# Shaping a nanobody against a hemimethylated DNA-binding domain protein

The target is a hemimethylated DNA-binding domain-containing protein from the Closterium peracerosum-strigosum-littorale complex. Its site spans helices, strands and loops, mixing aromatic side chains with serines and lysines.

Target sequence: MSETYVVVTSEVKELQDRMAALVASEHYEEACLVRDSLAMMEFRKRLLEIQAKPRIMYRVGDVIVHRRYGYRGVVYGHDPECSAPSSWQDAMKVDLLTHGRSQPFYHVLVDTRDRAGGVSTYVAQENLVAQSDASPVVHPWIPKFFVGFQDGTYVPGKKLRQVYPNDW

Starting nanobody: EVQLVESGGGLVQPGGSLRLSCAASGYDLSRFTTGWYRQAPGKGREFVAAIILFVGPDYADSVKGRFTISRDNSKNTVYLQMNSLRAEDTAVYYCAAGHGFGDGQDYWGQGTQVTVSS

A model of the two together, with the target as the first chain:
């Protein structure tokens, strides 16, 4: 989300609060003027949200490579934006990413040949690249999420298909 | 910030039952893999049970059929029901949650002691 979105969102909240106060004090003429301003600002906010709408580039079962660290993995989930706590985002310096928290984030089972111990990571979309014609990933938890591997991608199991019905 | 607080430990006779609770604040536990680990004196920390994100409960072989993990989303709390307790279940039990697995988890509780002895 841009600095413009932050400003617009703050203005919307301020106008909402001011309108509520004017209505509560029965200053209806003034409330109508604020209502008109609020409607315009809500429209602007909605346009910014539509323009920033997250686009999922990867689906559950896709094999990817981390652009910076070079490890391979398989996607087992995704969010339209970072859903991690603020403390996690601070520790992982999410605000320093090109697109910050306002991009899709992915749950990744990391190939044990690249990271020992059956690791899972949570990765911003900008840090992933697709691996076409990918070989299988080695991870002990793959059978919990997937039932097969074909054409370079993993086939999600029933539970994962229920969570991500549009990915398969 | 994210805090995990375990409770429910104590002293119990072999064959008895205990229910551990892990109450979370600062984040919705349903968005994490959340689980229980234990450490007996002089031993490494070992996996006990987890609710794996999207796919549900998983258990160490040593506790299958005796322990049940569950979550109450309205209370943001994960439980470990421990039945048919044995002396070898004696340990400090830790709740852990996050995007990782095992020792690589993001958040850990302080632990609660479970002691099984006659």
């Amino acid at each position: 989300m841009s600095e413009t979105y932050v400003v617009v969102t703050s203005e919307v909240k301020e106008l909402q609060d001011r309108m509520a106060a004017l209505v509560a004090s029965e200053h209806y003429e003034e409330a109508c003027l604020v209502r008109d301003s609020l409607a315009m600002m809500e429209f602007r906010k909605r346009l910014l949200e539509i323009q920033a709408k997250p686009r999922i580039m990867y689906r559950v079962g896709d094999v990817i490579v981390h652009r910076r660290y070079g490890y391979r993995g398989v996607v087992y989930g995704h969010d339209p934006e970072c859903s991690a706590p603020s403390s996690w985002q601070d520790a992982m310096k999410v605000d320093l990413l090109t697109h910050g928290r306002s991009q899709p984030f992915y749950h990744v089972l990391v190939d044990t040949r690249d990271r020992a111990g059956g690791v899972s990571t949570y990765v911003a979309q900008e840090n992933l690249v697709a691996q076409s014609d990918a070989s299988p990933v080695v991870h002990p938890w793959i059978p919990k999420f997937f039932v097969g591997f074909q054409d370079g991608t993993y086939v999600p199991g029933k539970k994962l298909r229920q969570v991500y019905p549009n990915d398969w | 910030e994210v805090q995990l607080v375990e409770s429910g430990g104590g002293l119990v006779q072999p064959g008895g039952s205990l229910r551990l609770s892990c109450a979370a604040s600062g984040y919705d536990l349903s968005r994490f893999t959340t689980g229980w680990y234990r450490q007996a004196p002089g031993k490494g920390r070992e996996f006990v049970a987890a609710i794996i994100l999207f796919v549900g409960p998983d258990y160490a072989d040593s506790v299958k059929g005796r322990f049940t993990i569950s979550r109450d989303n309205s209370k943001n709390t994960v439980y470990l029901q421990m039945n048919s307790l044995r002396a070898e279940d004696t340990a400090v039990y830790y709740c852990a949650a996050g995007h990782g697995f095992g020792d690589g988890q993001d958040y850990w509780g302080q632990g609660t002691q479970v002691t099984v002895s006659s």

All structures here are model-generated, and their binding effects are predicted rather than measured. Numbering is sequential along each chain, not by an antibody scheme. Substitutions are always in the binder, in its loops CDR1, CDR2 and CDR3. Each step is compared with the parent sequence, the best design so far.

## Step 1

Q: How does Phe32→Tyr/Leu53→Ser/Phe54→Tyr bind compared with the parent sequence?

A: Far more weakly, the prediction says. No reliable pose emerges. In the parent, binder Phe54 nestles among target Tyr76, Leu160, Val163 and Tyr164, a hydrophobic patch that may not welcome a hydroxyl.

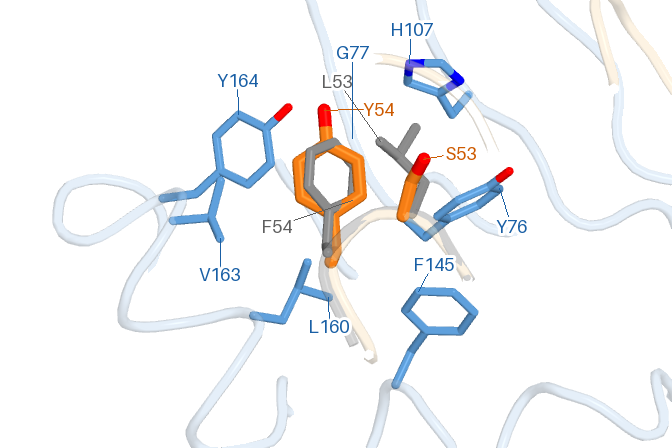
Phe54→Tyr/Leu53→Ser on the parent's pose near target Tyr76 and His107, with old side chains gray, new ones orange and target residues blue. In every panel, a dashed line is a polar contact in that particular model; only those that persist from model to model count as bonds in the text.

## Step 2

Q: Does His99→Asn/Gly100→Leu/Asp106→Ser weaken or strengthen the grip?

A: It greatly weakens the predicted grip. Binder His99 lies against target Ala84 and Tyr122 and makes a backbone hydrogen bond to Ser120. Asparagine trades these for target Thr121, the other new residues find no steady partner, and the pose shifts.

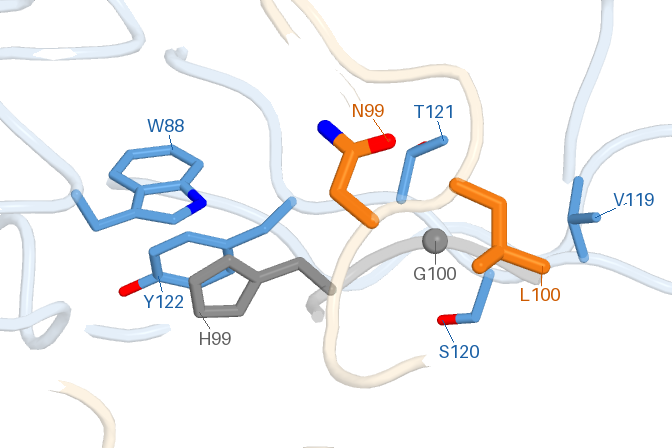
His99→Asn/Gly100→Leu near target Thr121 and Tyr122, with the parent overlaid on the new pose.

## Step 3

Q: Is Tyr27→Asp/Gly100→Lys/Phe101→Trp worse at binding than the parent sequence?

A: Yes, it is predicted to be far worse. Its placement is uncertain, but losing the binder's Tyr27 ring from target Ser83, Ala84 and Pro85 may contribute.

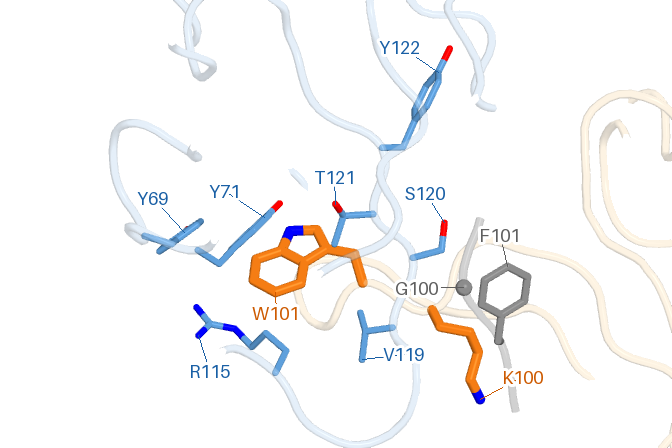
Phe101→Trp/Gly100→Lys on the parent's pose near target Val119 and Ser120.

## Step 4

Q: How does Leu53→Ser/Phe101→Tyr/Asp106→Leu compare with the parent sequence?

A: Modelled binding is much weaker. The pose shifts, and binder residue 101 leaves target Val119, Ser120 and Trp141 to hydrogen-bond with Asp90. Binder Leu106 reaches target Val119, while the small serine gives up His107.

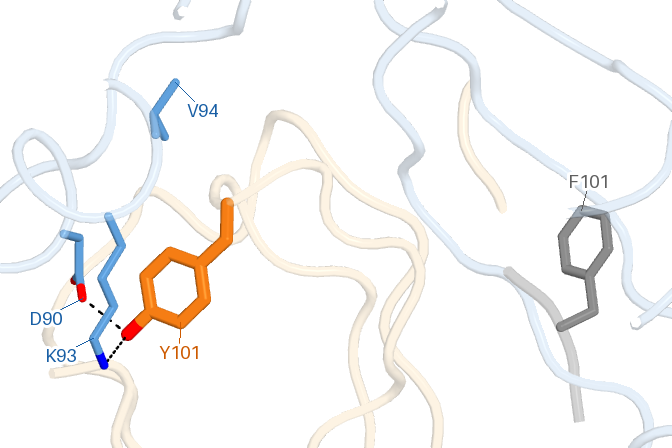
Phe101→Tyr near target Asp90 and Lys93, with the parent overlaid on the new pose.

## Step 5

Q: Does Arg31→Lys/His99→Pro/Asp103→Ile weaken or strengthen the grip?

A: It greatly strengthens the predicted grip, and this variant becomes the parent sequence. Proline keeps target Ala84 and Tyr122, adds Trp88, and forms a backbone hydrogen bond to His107. Isoleucine covers target Val119, where aspartate had no steady contact, and binder Phe101 bonds backbone to backbone with target Ser120.

Binder Lys31 holds nothing steadily, so a stiffer, more hydrophobic CDR3 is the likely explanation.

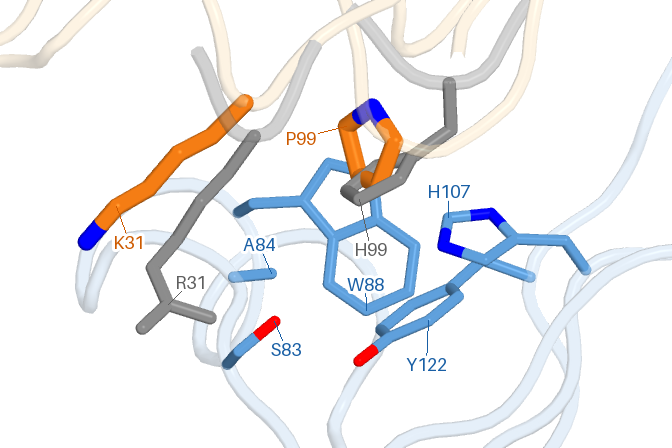
His99→Pro/Arg31→Lys near target Ser83, Trp88 and Tyr122.

## Step 6

Q: Is Leu53→Phe/Gly102→Tyr/Ile103→Asp worse at binding than the parent sequence?

A: Yes, computed binding is far worse. Restoring aspartate sacrifices the packing against target Val119. Binder Phe53 gains target Tyr76 as binder Phe54 loses it, suggesting that the two rings compete.

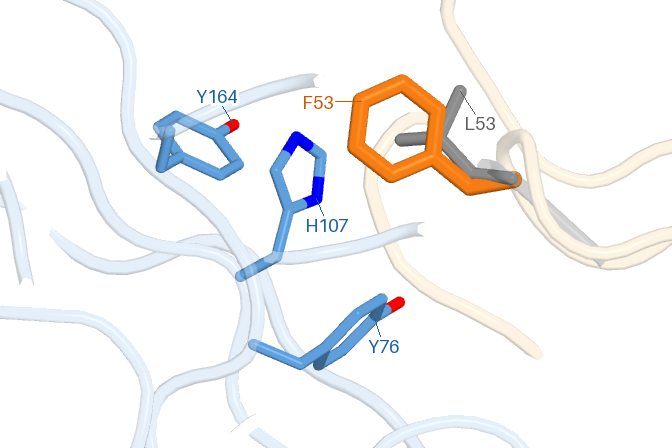
Leu53→Phe near target Tyr76 and His107.

## Step 7

Q: How does Leu29→Val/Val55→Leu/Phe101→Ala bind relative to the parent sequence?

A: It is expected to bind more weakly. The substituted positions show unchanged contacts, so they offer little explanation. Elsewhere, hydrogen bonds vanish from binder Asp58 to target Trp141 and from binder Pro99 to target His107.

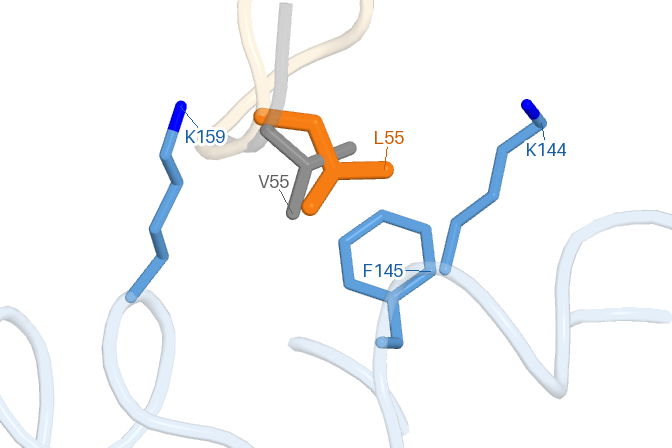
Val55→Leu near target Lys144, Phe145 and Lys159.

## Step 8

Q: Does Ile52→Leu/Asp58→Gln/Pro99→Leu loosen or tighten the grip?

A: It sharply loosens the modelled grip. Neutral glutamine replaces the salt bridge to target Lys144 with a hydrogen bond. Binder Leu99 retains proline's contacts, though perhaps not its hold on the loop's shape.

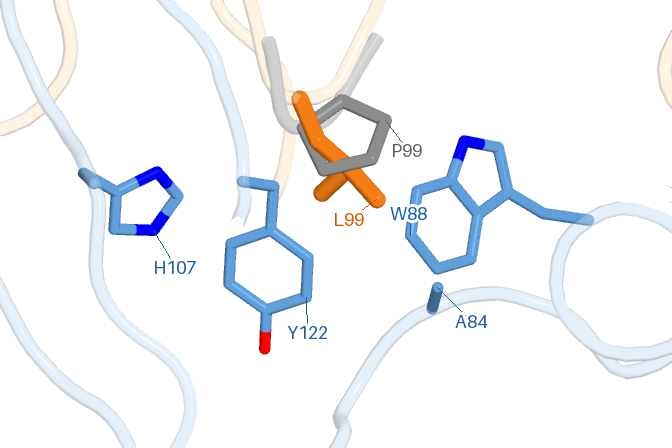
Pro99→Leu near target Ala84, Trp88 and Tyr122.

## Step 9

Q: Is Tyr27→Ala/Val55→Asp/Tyr107→Phe worse than the parent sequence?

A: Yes, predicted binding is much worse. Without its hydroxyl, binder residue 107 loses hydrogen bonds to target Ser87 and the Trp88 backbone. Alanine abandons target Ser83 and Pro85. Aspartate gains a salt bridge to target Lys159 but forfeits valine's packing.

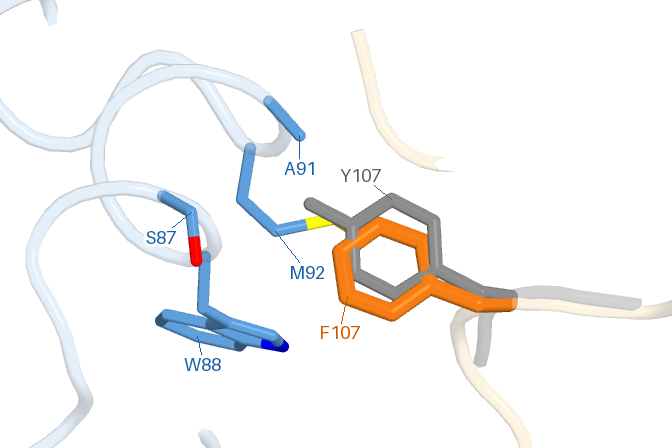
Tyr107→Phe near target Ser87 and Trp88, with the parent overlaid on the new pose.

## Step 10

Q: How does Asp28→Thr/Thr34→Ser/Gln105→Glu bind compared with the parent sequence?

A: It is predicted to bind more tightly and becomes the parent sequence. Binder residue 105 still rests on target Met92, and the other two remain without steady partners. Binder Phe32 gains target Ala84, which hints at CDR1 settling differently but leaves the cause unclear.

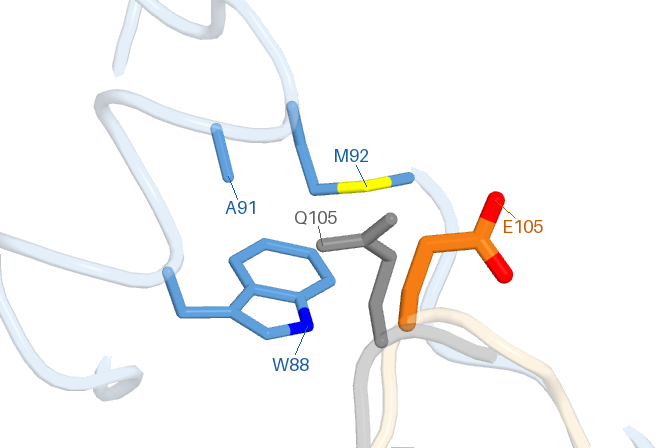
Gln105→Glu near target Trp88 and Met92.

## Step 11

Q: Does Tyr27→Ile/Phe32→Thr/Pro99→Phe weaken or strengthen the grip?

A: It greatly weakens the computed grip. Threonine loses the old ring's contacts with target Ala84 and His107. Binder Phe99 adds target Ser83 and Pro85 but drops Trp88, so a wider reach need not mean a better fit.

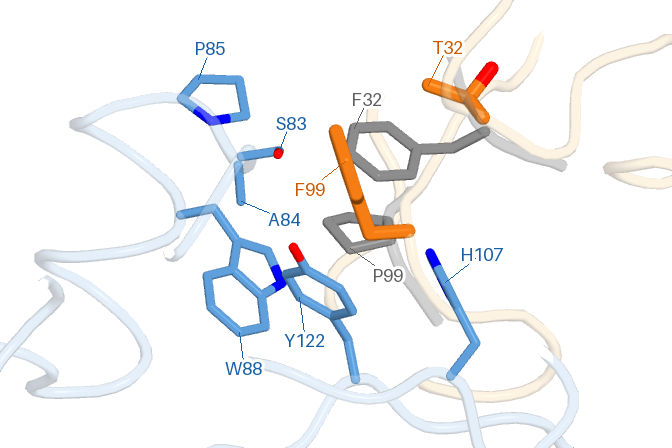
Pro99→Phe/Phe32→Thr near target Ala84, Trp88 and His107.

## Step 12

Q: Is Phe32→Leu/Pro57→Thr/Tyr107→Ile worse at binding than the parent sequence?

A: Yes, far worse by prediction. Neither leucine nor isoleucine keeps steady contact, suggesting that the aromatic rings supply the reach toward target Ala84 and Pro85. Binder residue 57 still only grazes target Lys144.

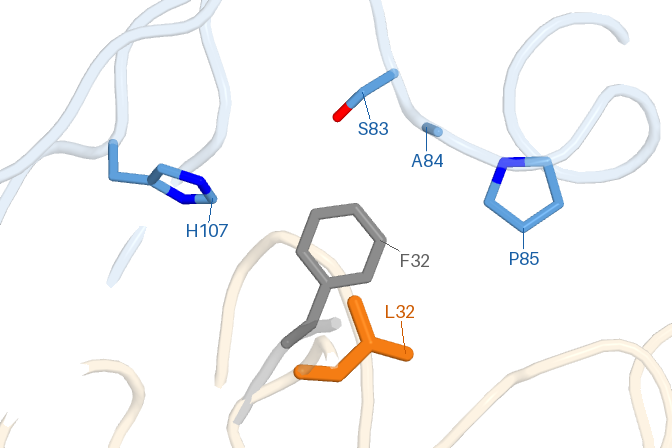
Phe32→Leu near target Ala84 and His107.

## Step 13

Q: How does Leu53→Phe/Gly102→Gln/Tyr107→Asp compare with the parent sequence?

A: Expected binding is far weaker. There is no dependable pose to inspect, but aspartate is probably too short and polar to replace tyrosine against target Pro85.

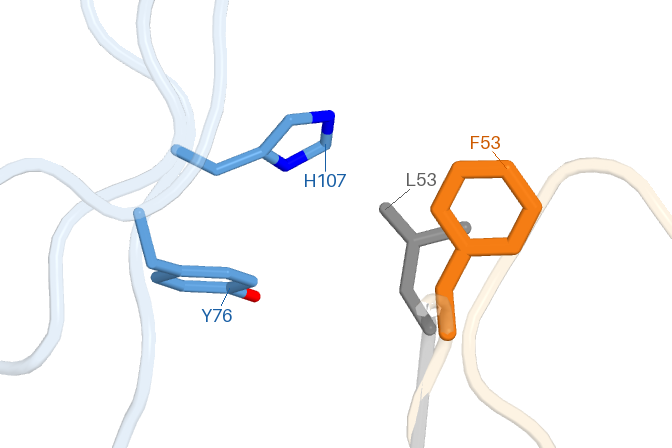
Leu53→Phe on the parent's pose near target Tyr76 and His107.

## Step 14

Q: Does Phe32→Gln/Gly102→Met/Tyr107→Trp loosen or tighten the grip?

A: It loosens the predicted grip severely. Tryptophan lies against target Pro85 and Trp88 but lacks tyrosine's hydrogen bonds. Glutamine merely brushes target His107, where phenylalanine packs in the parent.

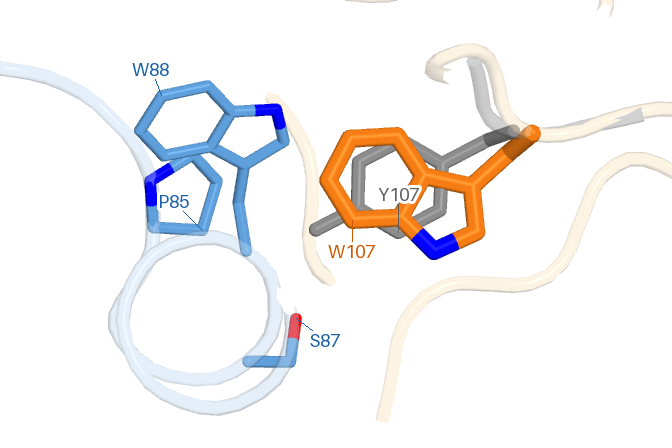
Tyr107→Trp near target Pro85, Ser87 and Trp88.

## Step 15

Q: Is Ile52→Met/Pro99→Ser/Gly100→Tyr worse than the parent sequence?

A: Yes, modelled binding is far worse. The binder cannot be placed reliably. Replacing the adjacent proline and glycine may disturb the shape that presents CDR3 to target Trp88 and Tyr122.

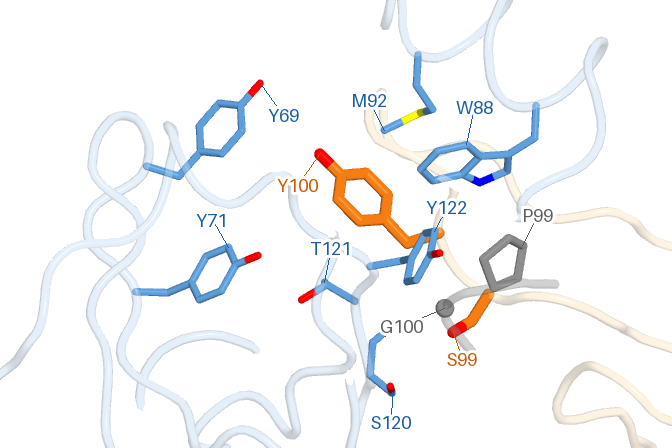
Pro99→Ser/Gly100→Tyr on the parent's pose near target Trp88 and Tyr122.

## Step 16

Q: How does Phe54→Gly/Pro99→Phe/Gly102→Ser bind relative to the parent sequence?

A: Far more weakly, as computed. No trustworthy pose results, though glycine would presumably leave the hydrophobic patch around target Leu160 and Val163 uncovered.

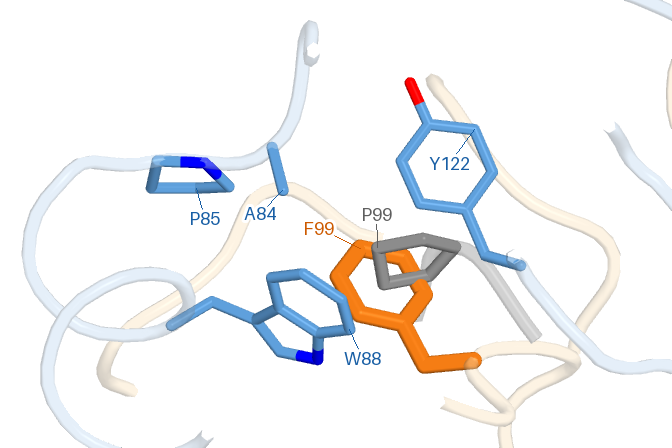
Pro99→Phe near target Ala84, Trp88 and Tyr122.

## Step 17

Q: Does Ala50→Met/Asp58→Tyr/Pro99→Tyr weaken or strengthen the grip?

A: It greatly weakens the expected grip. The pose is unresolved. Every substitution adds bulk, and the charge facing target Lys144 disappears; either could matter.

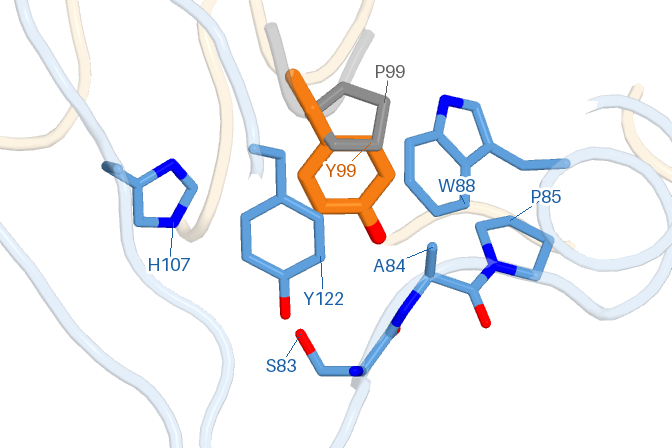
Pro99→Tyr near target Trp88, His107 and Tyr122.

## Step 18

Q: Is Phe54→Leu/Val55→Ile/Phe101→Asn worse at binding than the parent sequence?

A: Yes, it is predicted to be far worse. The smaller leucine keeps only target Val163 from phenylalanine's broad patch. Asparagine loses target Trp141 and the backbone bond to Ser120, while isoleucine preserves valine's contacts.

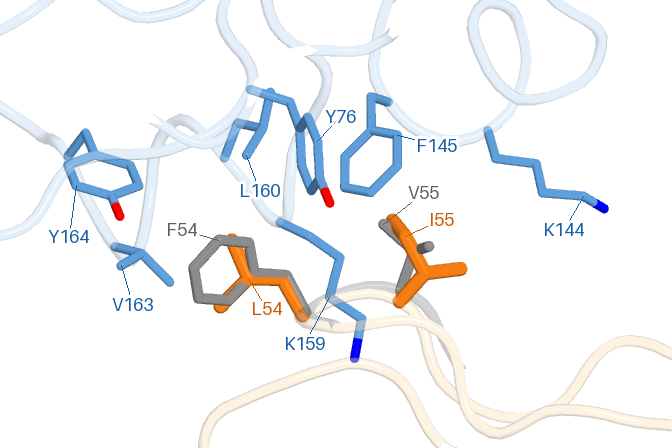
Phe54→Leu/Val55→Ile near target Phe145, Lys159 and Val163.

## What the target wants

The best design comes from step 10 and carries Asp28→Thr/Arg31→Lys/Thr34→Ser/His99→Pro/Asp103→Ile/Gln105→Glu. It is predicted to bind far better than the start, with a confidently modelled interface.

Final sequence: EVQLVESGGGLVQPGGSLRLSCAASGYTLSKFTSGWYRQAPGKGREFVAAIILFVGPDYADSVKGRFTISRDNSKNTVYLQMNSLRAEDTAVYYCAAGPGFGIGEDYWGQGTQVTVSS

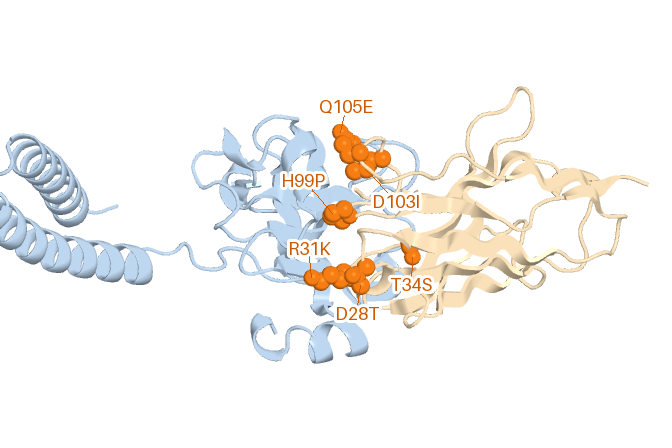
The final complex, with the target pale blue, the binder pale orange and side chains that differ from the start as orange spheres.

Because substitutions always come in groups, each position's preference is an inference. In CDR2, the predictions favor hydrophobic coverage: binder Phe54 spans target Tyr76, Phe145, Leu160, Val163 and Tyr164, flanked by the binder's aliphatic Ile52, Leu53 and Val55. An acid at binder position 58 pairs with target Lys144.

In CDR3, they favor compact Pro99 against target Trp88 and Tyr122, aromatic Phe101 against target Trp141, and nonpolar Ile103 on target Val119. Binder Tyr107 offers both a ring for target Pro85 and a hydroxyl for Ser87 and the Trp88 backbone. In CDR1, aromatic Tyr27 and Phe32 cover target Pro85, Ala84 and His107.

The predictions argue against shrinking these rings, replacing the binder's Pro99 or CDR3 glycines, or removing its Asp58 charge or Tyr107 hydroxyl.